The target is a heme-binding protein.
Target sequence: MSTHNDTPRPCMAIANQQLTLDQVQAAMKAMMEQAQATSETPVCMAIVDASGNMEAFAKMNNARVFTRRHAVRKAYTSAILGINSGDWGQNMSNIGQSVSENGDPMVTYEQGGVSIIKDGMILGGIGVGGIRGHNADEELAKVGLAAMGL
Starting binder sequence: GPDYTVTEETVDGVPRVVVTLPDDDDDFIVDSEMYDVEVEVDGNILTVTAIPKDDPDNPMLVFFFDDR

Predicted starting complex, target first:
């Protein structure tokens, strides 16, 4: 007879360790509100899942194509690598490797991507582009991450 | 609120929905055989929801919004 139950309880979400729609909506809403309140330049933002597939995207009017595409690349990079894109870029710079298309043209070393991690699992990435200032894109992405309530 | 147009077109036998803002050169385009598209306006935010027909609990959300 079992005398002690050390087995973890079955998790109803074992097959669904994914971003929820509520988390994505909360992050996008928080980021759009803050961008509207504080940025003097057009902002874009994106959220992707752990496979790099788009969950959400937002752009201000008049945002340039570069800003839009780079927000997506920052989200993708952080989701795929499990590290904030600016931190990854700093690591590569520290060992003397420049930005390159080493098999994946979507990867970027620019700041503004934030990895979404819960309980050691990568759920996706958030990317922001268009904000002037040192790490300003990444700081807005962190606002989105915090709004997810992980 | 933001102005937009929603059109359905067929290109090379593939139907698609195109959401266009008049003052912006970016279009949002979805394959309408694979997705249902919903469009909402709330204040100065235009929300486009692309709902996969075979996986309707996992929509993609697209927002077009203005500065203040």
């Amino acid at each position: 007879m079992s005398t002690h139950n050390d087995t973890p309880r079955p998790c109803m979400a074992i097959a669904n360790q994914q971003l929820t729609l509520d988390q994505v909506q909360a992050a996008m809403k928080a980021m759009m509100e803050q961008a509207q309140a504080t940025s003097e330049t057009p902002v874009c933002m994106a959220i992707v899942d752990a496979s790099g597939n788009m969950e959400a995207f937002a752009k201000m009017n008049n945002a340039r194509v570069f800003t839009r595409r780079h927000a997506v690349r920052k989200a993708y990079t952080s989701a795929i690598l499990g590290i904030n894109s600016g931190d990854w870029g700093q690591n590569m710079s520290n060992i003397g490797q420049s930005v390159s298309e080493n098999g994946d043209p979507m990867v970027t070393y620019e700041q503004g991507g934030v990895s979404i991690i819960k309980d050691g699992m990568i759920l996706g990435g958030i990317g922001v582009g268009g904000i002037r200032g040192h790490n300003a894109d990444e700081e807005l992405a962190k606002v989105g991450l915090a709004a997810m309530g992980l | 609120g933001p102005d937009y147009t929603v059109t359905e077109e067929t290109v090379d036998g593939v139907p698609r929905v195109v959401v266009t803002l008049p003052d912006d050169d970016d279009d949002f385009i979805v394959d309408s055989e694979m997705y249902d598209v919903e469009v909402e306006v709330d204040g100065n935010i235009l929300t486009v929801t692309a709902i996969p027909k075979d996986d309707p609990d996992n929509p993609m959300l697209v927002f077009f919004f203005d500065d203040r």
All structures and effects described here were computed, not measured: each reported effect reflects how a structure prediction model rated the interface between the two proteins.

The first mutant, made from the starting binder, was D26A/F63L/D66H. In the parent, the binder's Asp26 formed salt bridges with the target's Lys59 and Arg68. Phe63, on an edge strand, packed against the target's Met28, Met32 and Ala58, while its backbone paired with Phe57 and Lys59. Asp66 hydrogen-bonded to Asn61 through its side chain and to Gln36 through its backbone. The triple mutant was computed to be highly unfavorable, and the model no longer settled on a binding pose. Losing two acidic side chains near a basic patch may have contributed, but the three substitutions cannot be separated. The parent was unchanged.

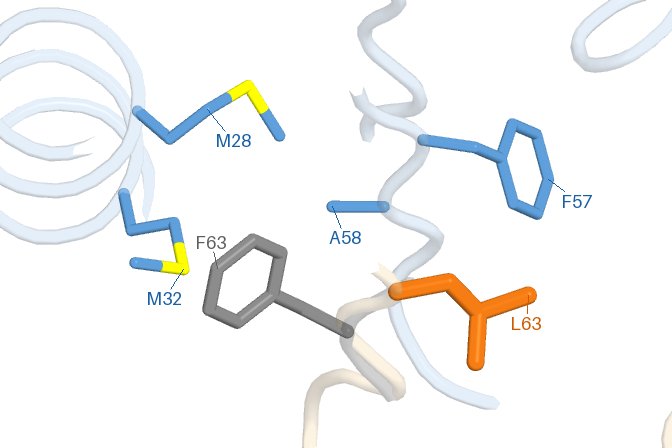
Substitution F63L, with the old side chain in gray, the new one in orange and the target's Met28, Met32, Phe57 and Ala58 in blue. These views use one predicted model apiece and draw its polar contacts as dashes; the text counts only contacts that most of the models share.

The next mutant, N44H, changed a loop residue of the binder. Asn44 hydrogen-bonded to the target's Gln36. Computed binding stayed about level, so the parent was kept. His44 made only marginal contact with Gln36, and the hydrogen bond was gone. Its loss without a visible penalty suggests that this polar contact contributed little.

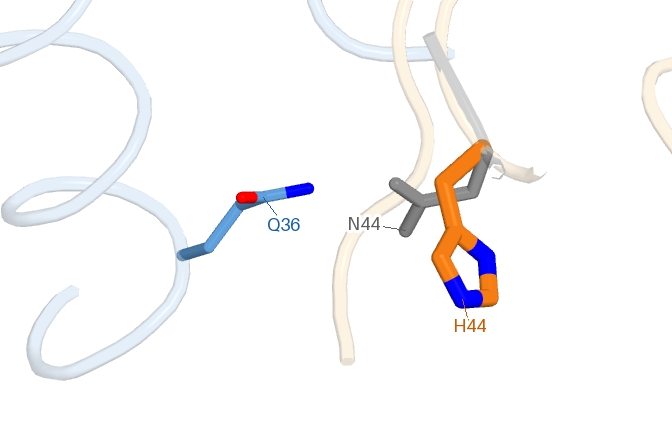
Substitution N44H near the target's Gln36.

F63Y returned to the strand position that had been leucine in the first mutant. Here Phe63 was replaced by another aromatic residue, in the same setting of Met28, Met32 and Ala58 on the target. The substitution was expected to enhance affinity, and F63Y became the new parent. Tyr63 kept all the listed contacts of Phe63, including the backbone pairing with Phe57 and Lys59. The binder's Tyr4 also gained a hydrogen bond to the target's Asn61. The contacts at position 63 itself do not explain the gain; they show only that the pocket accommodated the added hydroxyl.

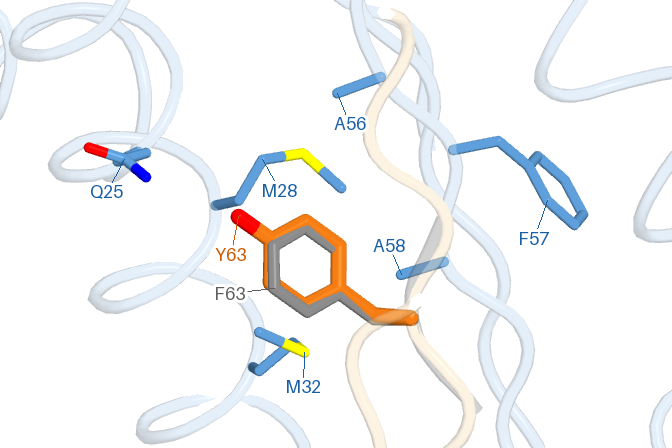
Substitution F63Y among the target's Gln25, Met28, Met32, Ala56, Phe57 and Ala58.

D23S altered a loop residue at the rim of the interface, where Asp23 just reached the target's Asn62. The effect was computed to be neutral, and the parent stayed in place. Ser23 made a similarly slight contact, now with Asn61, and Tyr4 lost its hydrogen bond to that same residue. A small polar side chain probably served as well as a small acidic one at this rim.

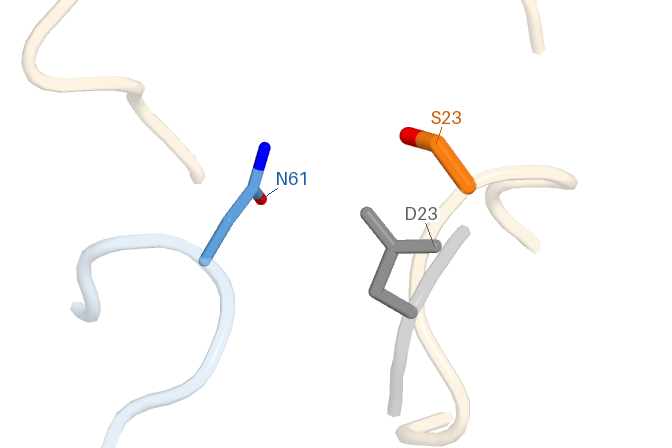
Substitution D23S near the target's Asn61, with the old binder laid onto the new pose.

The mutant L21Q/V62D placed polar or charged groups at two hydrophobic positions. In the parent, the binder's Leu21 packed against the target's Lys59, and Val62 made a slight contact with Phe57. Computed binding went down sharply, with no dependable pose, and the parent was retained. Placing a charge at Val62 and a polar group at Leu21 may have disturbed hydrophobic surroundings, though the pair does not show which mattered more.

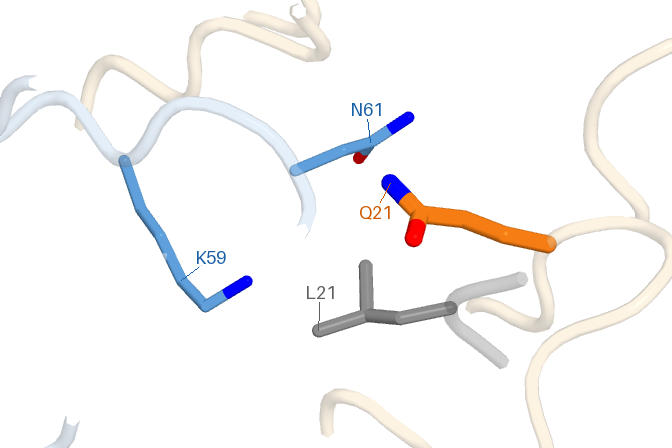
Substitution L21Q near the target's Lys59 and Asn61, with the mutant laid onto the earlier design's pose.

F65T was a single substitution at the end of the same edge strand. Phe65 packed against the target's Met32, Gln36, Met45, Ala58, Lys59 and Met60, and its backbone paired with Lys59 and Asn61. The change was computed to be strongly unfavorable, and the parent was kept. The model could no longer place the complex with confidence. Threonine is smaller and more polar than phenylalanine, so it probably filled this largely hydrophobic site poorly.

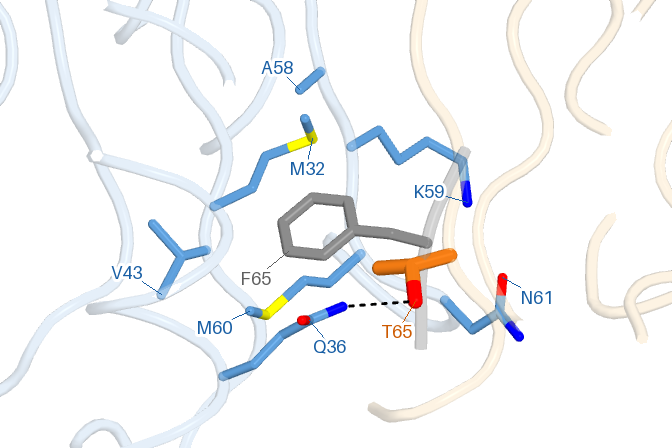
Substitution F65T among the target's Met32, Gln36, Val43, Ala58, Lys59, Met60 and Asn61.

The mutant F64Y/F65I/D66A changed three consecutive residues. Phe64 packed against the target's Lys59, Phe65 occupied the broad site just described, and Asp66 hydrogen-bonded to Asn61 and, through its backbone, to Gln36. Computed binding went up, and all three substitutions were carried into the new parent. Tyr64 still packed against Lys59. Ile65 kept Met32, Gln36, Lys59, Met60 and the backbone pairing, but gave up Met45 and Ala58. Ala66 barely met Asn61, while the binder's Asp67 gained a hydrogen bond to it. Isoleucine probably succeeded where threonine had not because it is more hydrophobic, although the gain belongs to the trio as a whole.

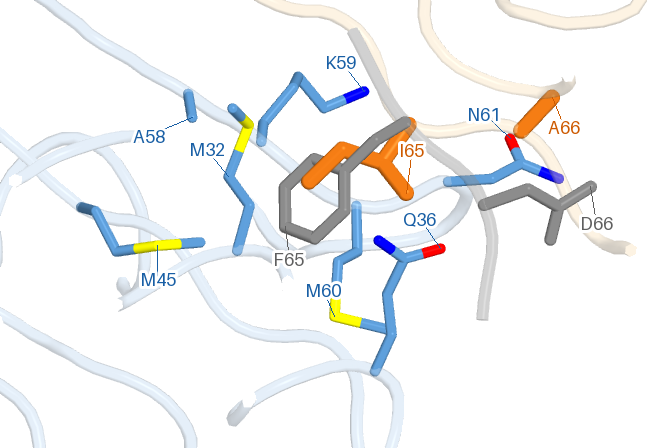
Substitutions F65I and D66A near the target's Met32, Gln36, Met45, Ala58, Lys59, Met60 and Asn61.

P22K/D27Q changed two binder residues that had no steady contact with the target. The pair was expected to enhance affinity and was carried forward. Neither Lys22 nor Gln27 touched the target either. The differences lay nearby: the binder's Asp24 gained packing against Asn62 and a hydrogen bond to that residue's backbone, and Phe28 now packed against Lys59. The benefit may therefore have been indirect, but the contacts do not show how it arose.

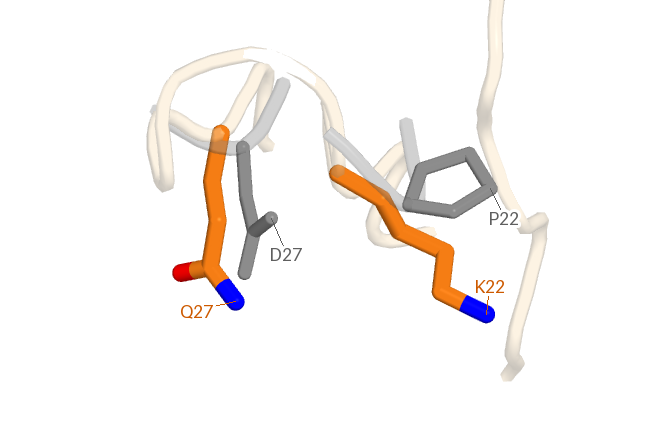
Substitutions P22K and D27Q, with no target residue close enough to be drawn.

L61M exchanged one flexible hydrophobic residue for another. The binder's Leu61 packed against the target's Leu21, Gln25 and Ala56, and its backbone paired with Glu55 and Phe57. Computed binding was essentially unchanged, so the parent remained. Met61 kept Leu21, Ala56 and the backbone pairing, and exchanged Gln25 for Val24. The two side chains are similar in size and hydrophobicity, which plausibly explains the tie.

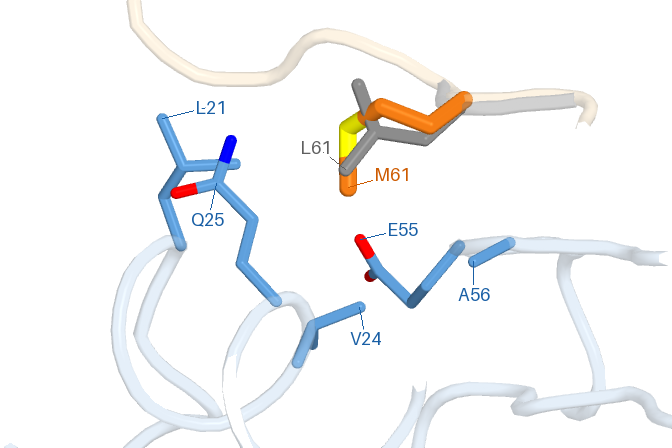
Substitution L61M near the target's Leu21, Val24, Gln25, Glu55 and Ala56.

The mutant L21R/P59E/D67Y spread three changes across the binder. Leu21 now had no steady target contact, Pro59 packed against the target's Leu21, and Asp67 packed against and hydrogen-bonded to Asn61. Together they were expected to reduce affinity severely, and the parent was kept. No reliable pose emerged. A charged glutamate facing the target's leucine is one plausible problem, but the other two substitutions could equally have contributed.

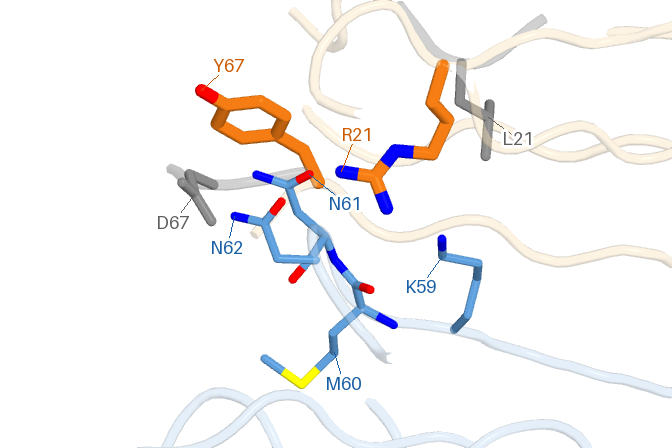
Substitutions L21R and D67Y near the target's Lys59, Met60, Asn61 and Asn62, with the mutant laid onto the earlier design's pose.

Y64F/I65F restored the starting binder's residues at two positions. Tyr64 packed against Lys59 and Asn61 and hydrogen-bonded to Asn61; Ile65 packed against Met32, Gln36 and Met60. Computed binding went down by a large margin, and the parent stayed. Phe65 actually touched more of the target, adding Met45, Ala58 and Lys59. Phe64, however, kept only Lys59, and Asp67 also lost its hydrogen bond to Asn61. Without its hydroxyl, residue 64 could no longer make its polar contact, which may have outweighed the wider packing.

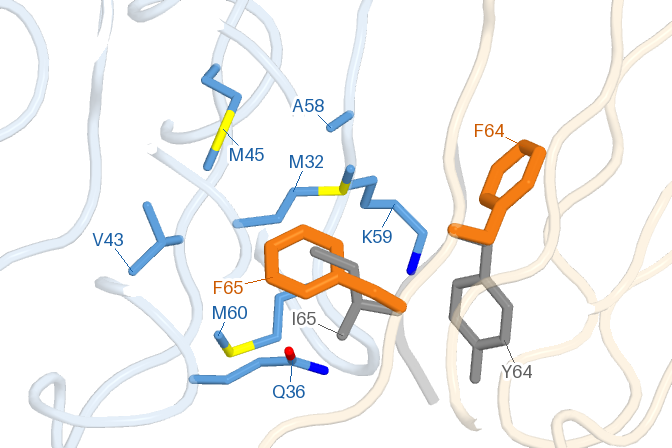
Substitutions Y64F and I65F near the target's Met32, Gln36, Val43, Met45, Ala58, Lys59 and Met60.

D24L tested a loop residue alone. Asp24 formed a salt bridge with Lys59, packed against Asn62 and hydrogen-bonded to its backbone. The substitution was computed to be unfavorable, and the parent was unchanged. Leu24 packed only against Asn61, and Tyr64 lost its contacts with that asparagine. The likeliest reason is that leucine carries no charge to pair with the target's lysine.

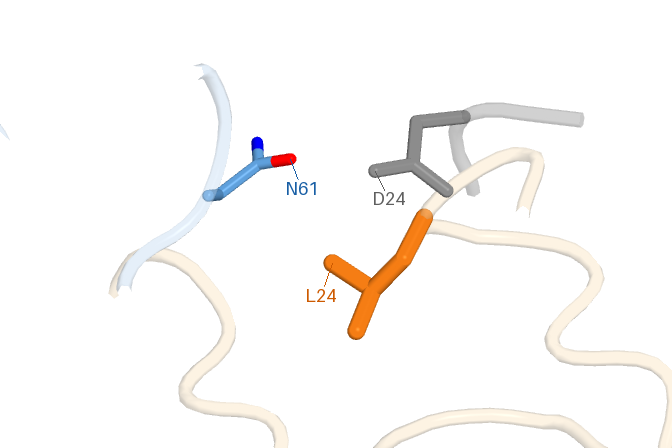
Substitution D24L near the target's Asn61, with the old binder laid onto the new pose.

D23Y put a large aromatic residue next door, where Asp23 had only grazed Asn61. It was expected to reduce affinity greatly, and the parent was kept. Tyr23 did pack against Asn61 and Asn62 and hydrogen-bonded to Asn62. Meanwhile, Asp24 lost its packing and hydrogen bond at Asn62, and Phe28 left Lys59. The bulky ring probably crowded out its neighbor's contacts.

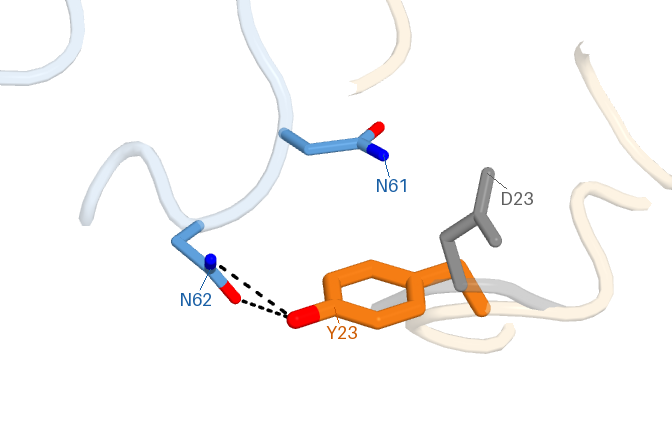
Substitution D23Y near the target's Asn61 and Asn62.

N44T/Y64T/D67S shortened or trimmed three side chains. Asn44 hydrogen-bonded to Gln36, while Tyr64 and Asp67 each packed against and hydrogen-bonded to Asn61; Tyr64 also packed against Lys59. The combination was computed to be highly unfavorable, without a trustworthy pose, and was not carried forward. Loss of the aromatic ring at position 64 may have mattered, but the mutant does not isolate it.

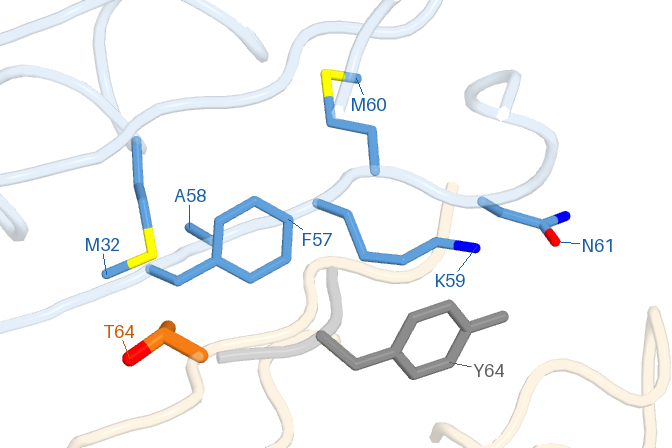
Substitution Y64T near the target's Met32, Phe57, Ala58, Lys59, Met60 and Asn61, with the mutant laid onto the earlier design's pose.

L21V/D24E/Y63F made three conservative changes. Leu21 had no steady target contact, Asp24 held Lys59 and Asn62, and Tyr63 packed against Met28, Met32 and Ala58. Computed binding went down, and the parent remained. Val21 stayed out of contact, Glu24 preserved the salt bridge and the hydrogen bond to Asn62's backbone, and Phe63 matched Tyr63 contact for contact. Phe28 lost Lys59. These contacts offer no clear explanation for the drop.

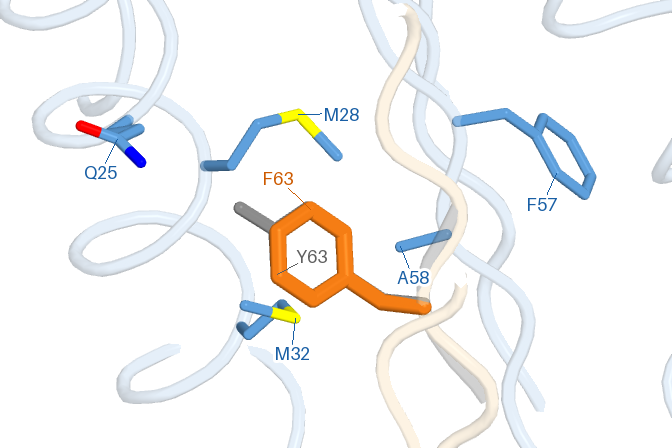
Substitution Y63F near the target's Gln25, Met28, Met32, Phe57 and Ala58.

F28Q/P59W paired a lost aromatic with a gained one. Phe28 packed against Lys59, and Pro59 against the target's Leu21. The pair was expected to reduce affinity strongly, and the parent was kept. Gln28 had no steady target contact. Trp59 reached Thr20, Leu21, Val24 and Glu55, yet Asp24 lost its packing on Asn62 and Tyr64 its hydrogen bond to Asn61. The large indole may have shifted the surrounding interface.

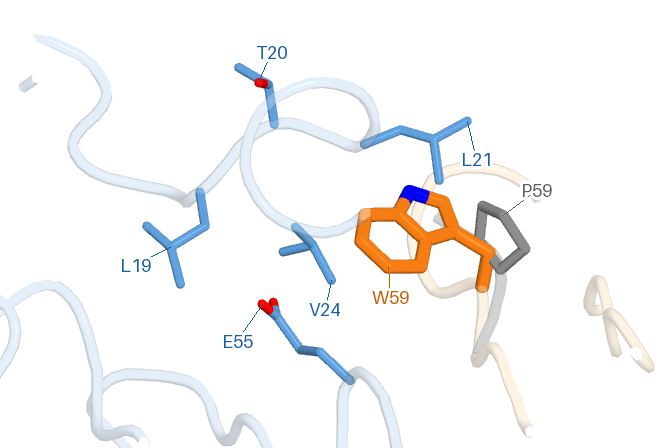
Substitution P59W near the target's Leu19, Thr20, Leu21, Val24 and Glu55.

D23I/Y64K changed the rim residue that grazed Asn61 and the tyrosine that contacted Lys59 and Asn61. Computed binding went down steeply, no steady pose appeared, and the parent was unchanged. A lysine at position 64 would sit near the target's Lys59, where like charges repel, although Ile23 may also have contributed.

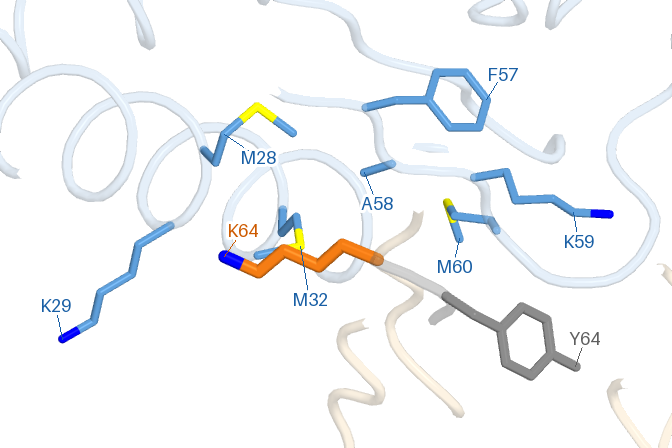
Substitution Y64K near the target's Met28, Lys29, Met32, Phe57, Ala58, Lys59 and Met60, with the mutant laid onto the earlier design's pose.

The best design overall was therefore the parent formed by P22K/D27Q, which also carried F63Y and F64Y/F65I/D66A. Relative to the starting binder, it was computed to be far more favorable.
Final binder sequence: GPDYTVTEETVDGVPRVVVTLKDDDDQFIVDSEMYDVEVEVDGNILTVTAIPKDDPDNPMLVYYIADR

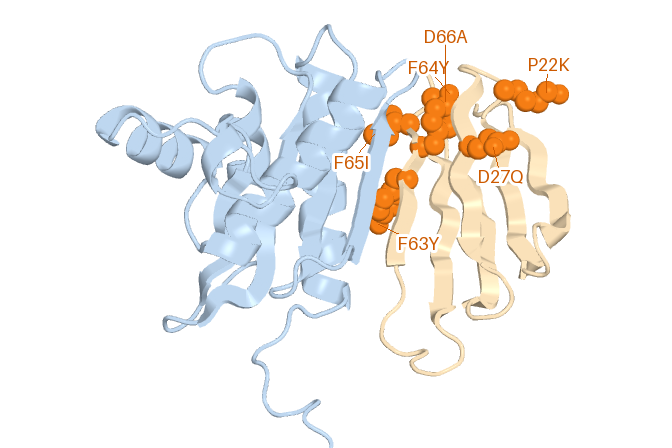
The whole final complex, with the target in pale blue, the binder in pale orange and the side chains that differ from the start as orange spheres.

For this target, the predictions favor a binder strand whose backbone pairs with the target from Glu55 to Asn61. Position 63 favored an aromatic residue, preferably tyrosine, against Met28, Met32 and Ala58. Position 65 needed a hydrophobic side chain: threonine alone was strongly unfavorable, and isoleucine belonged to a favorable trio. Tyrosine suited position 64, beside Lys59 and Asn61; phenylalanine, threonine and lysine all appeared in losing combinations, so their individual costs remain uncertain. Leucine and methionine were interchangeable at position 61.

Near Lys59, an acidic residue at position 24 was favored, since leucine alone weakened predicted binding; glutamate kept the salt bridge but was tested only alongside other changes. Asp26 also paired with Lys59 and Arg68, though its importance was never isolated. Position 23 favored a small polar residue over tyrosine. Proline at 59 is the safer choice, as glutamate and tryptophan both appeared in strongly unfavorable mutants, again with other changes. Finally, more contact did not guarantee better predicted binding: new side chains at 23, 59 and 65 touched more of the target in mutants that fared much worse, each time as neighboring contacts were lost.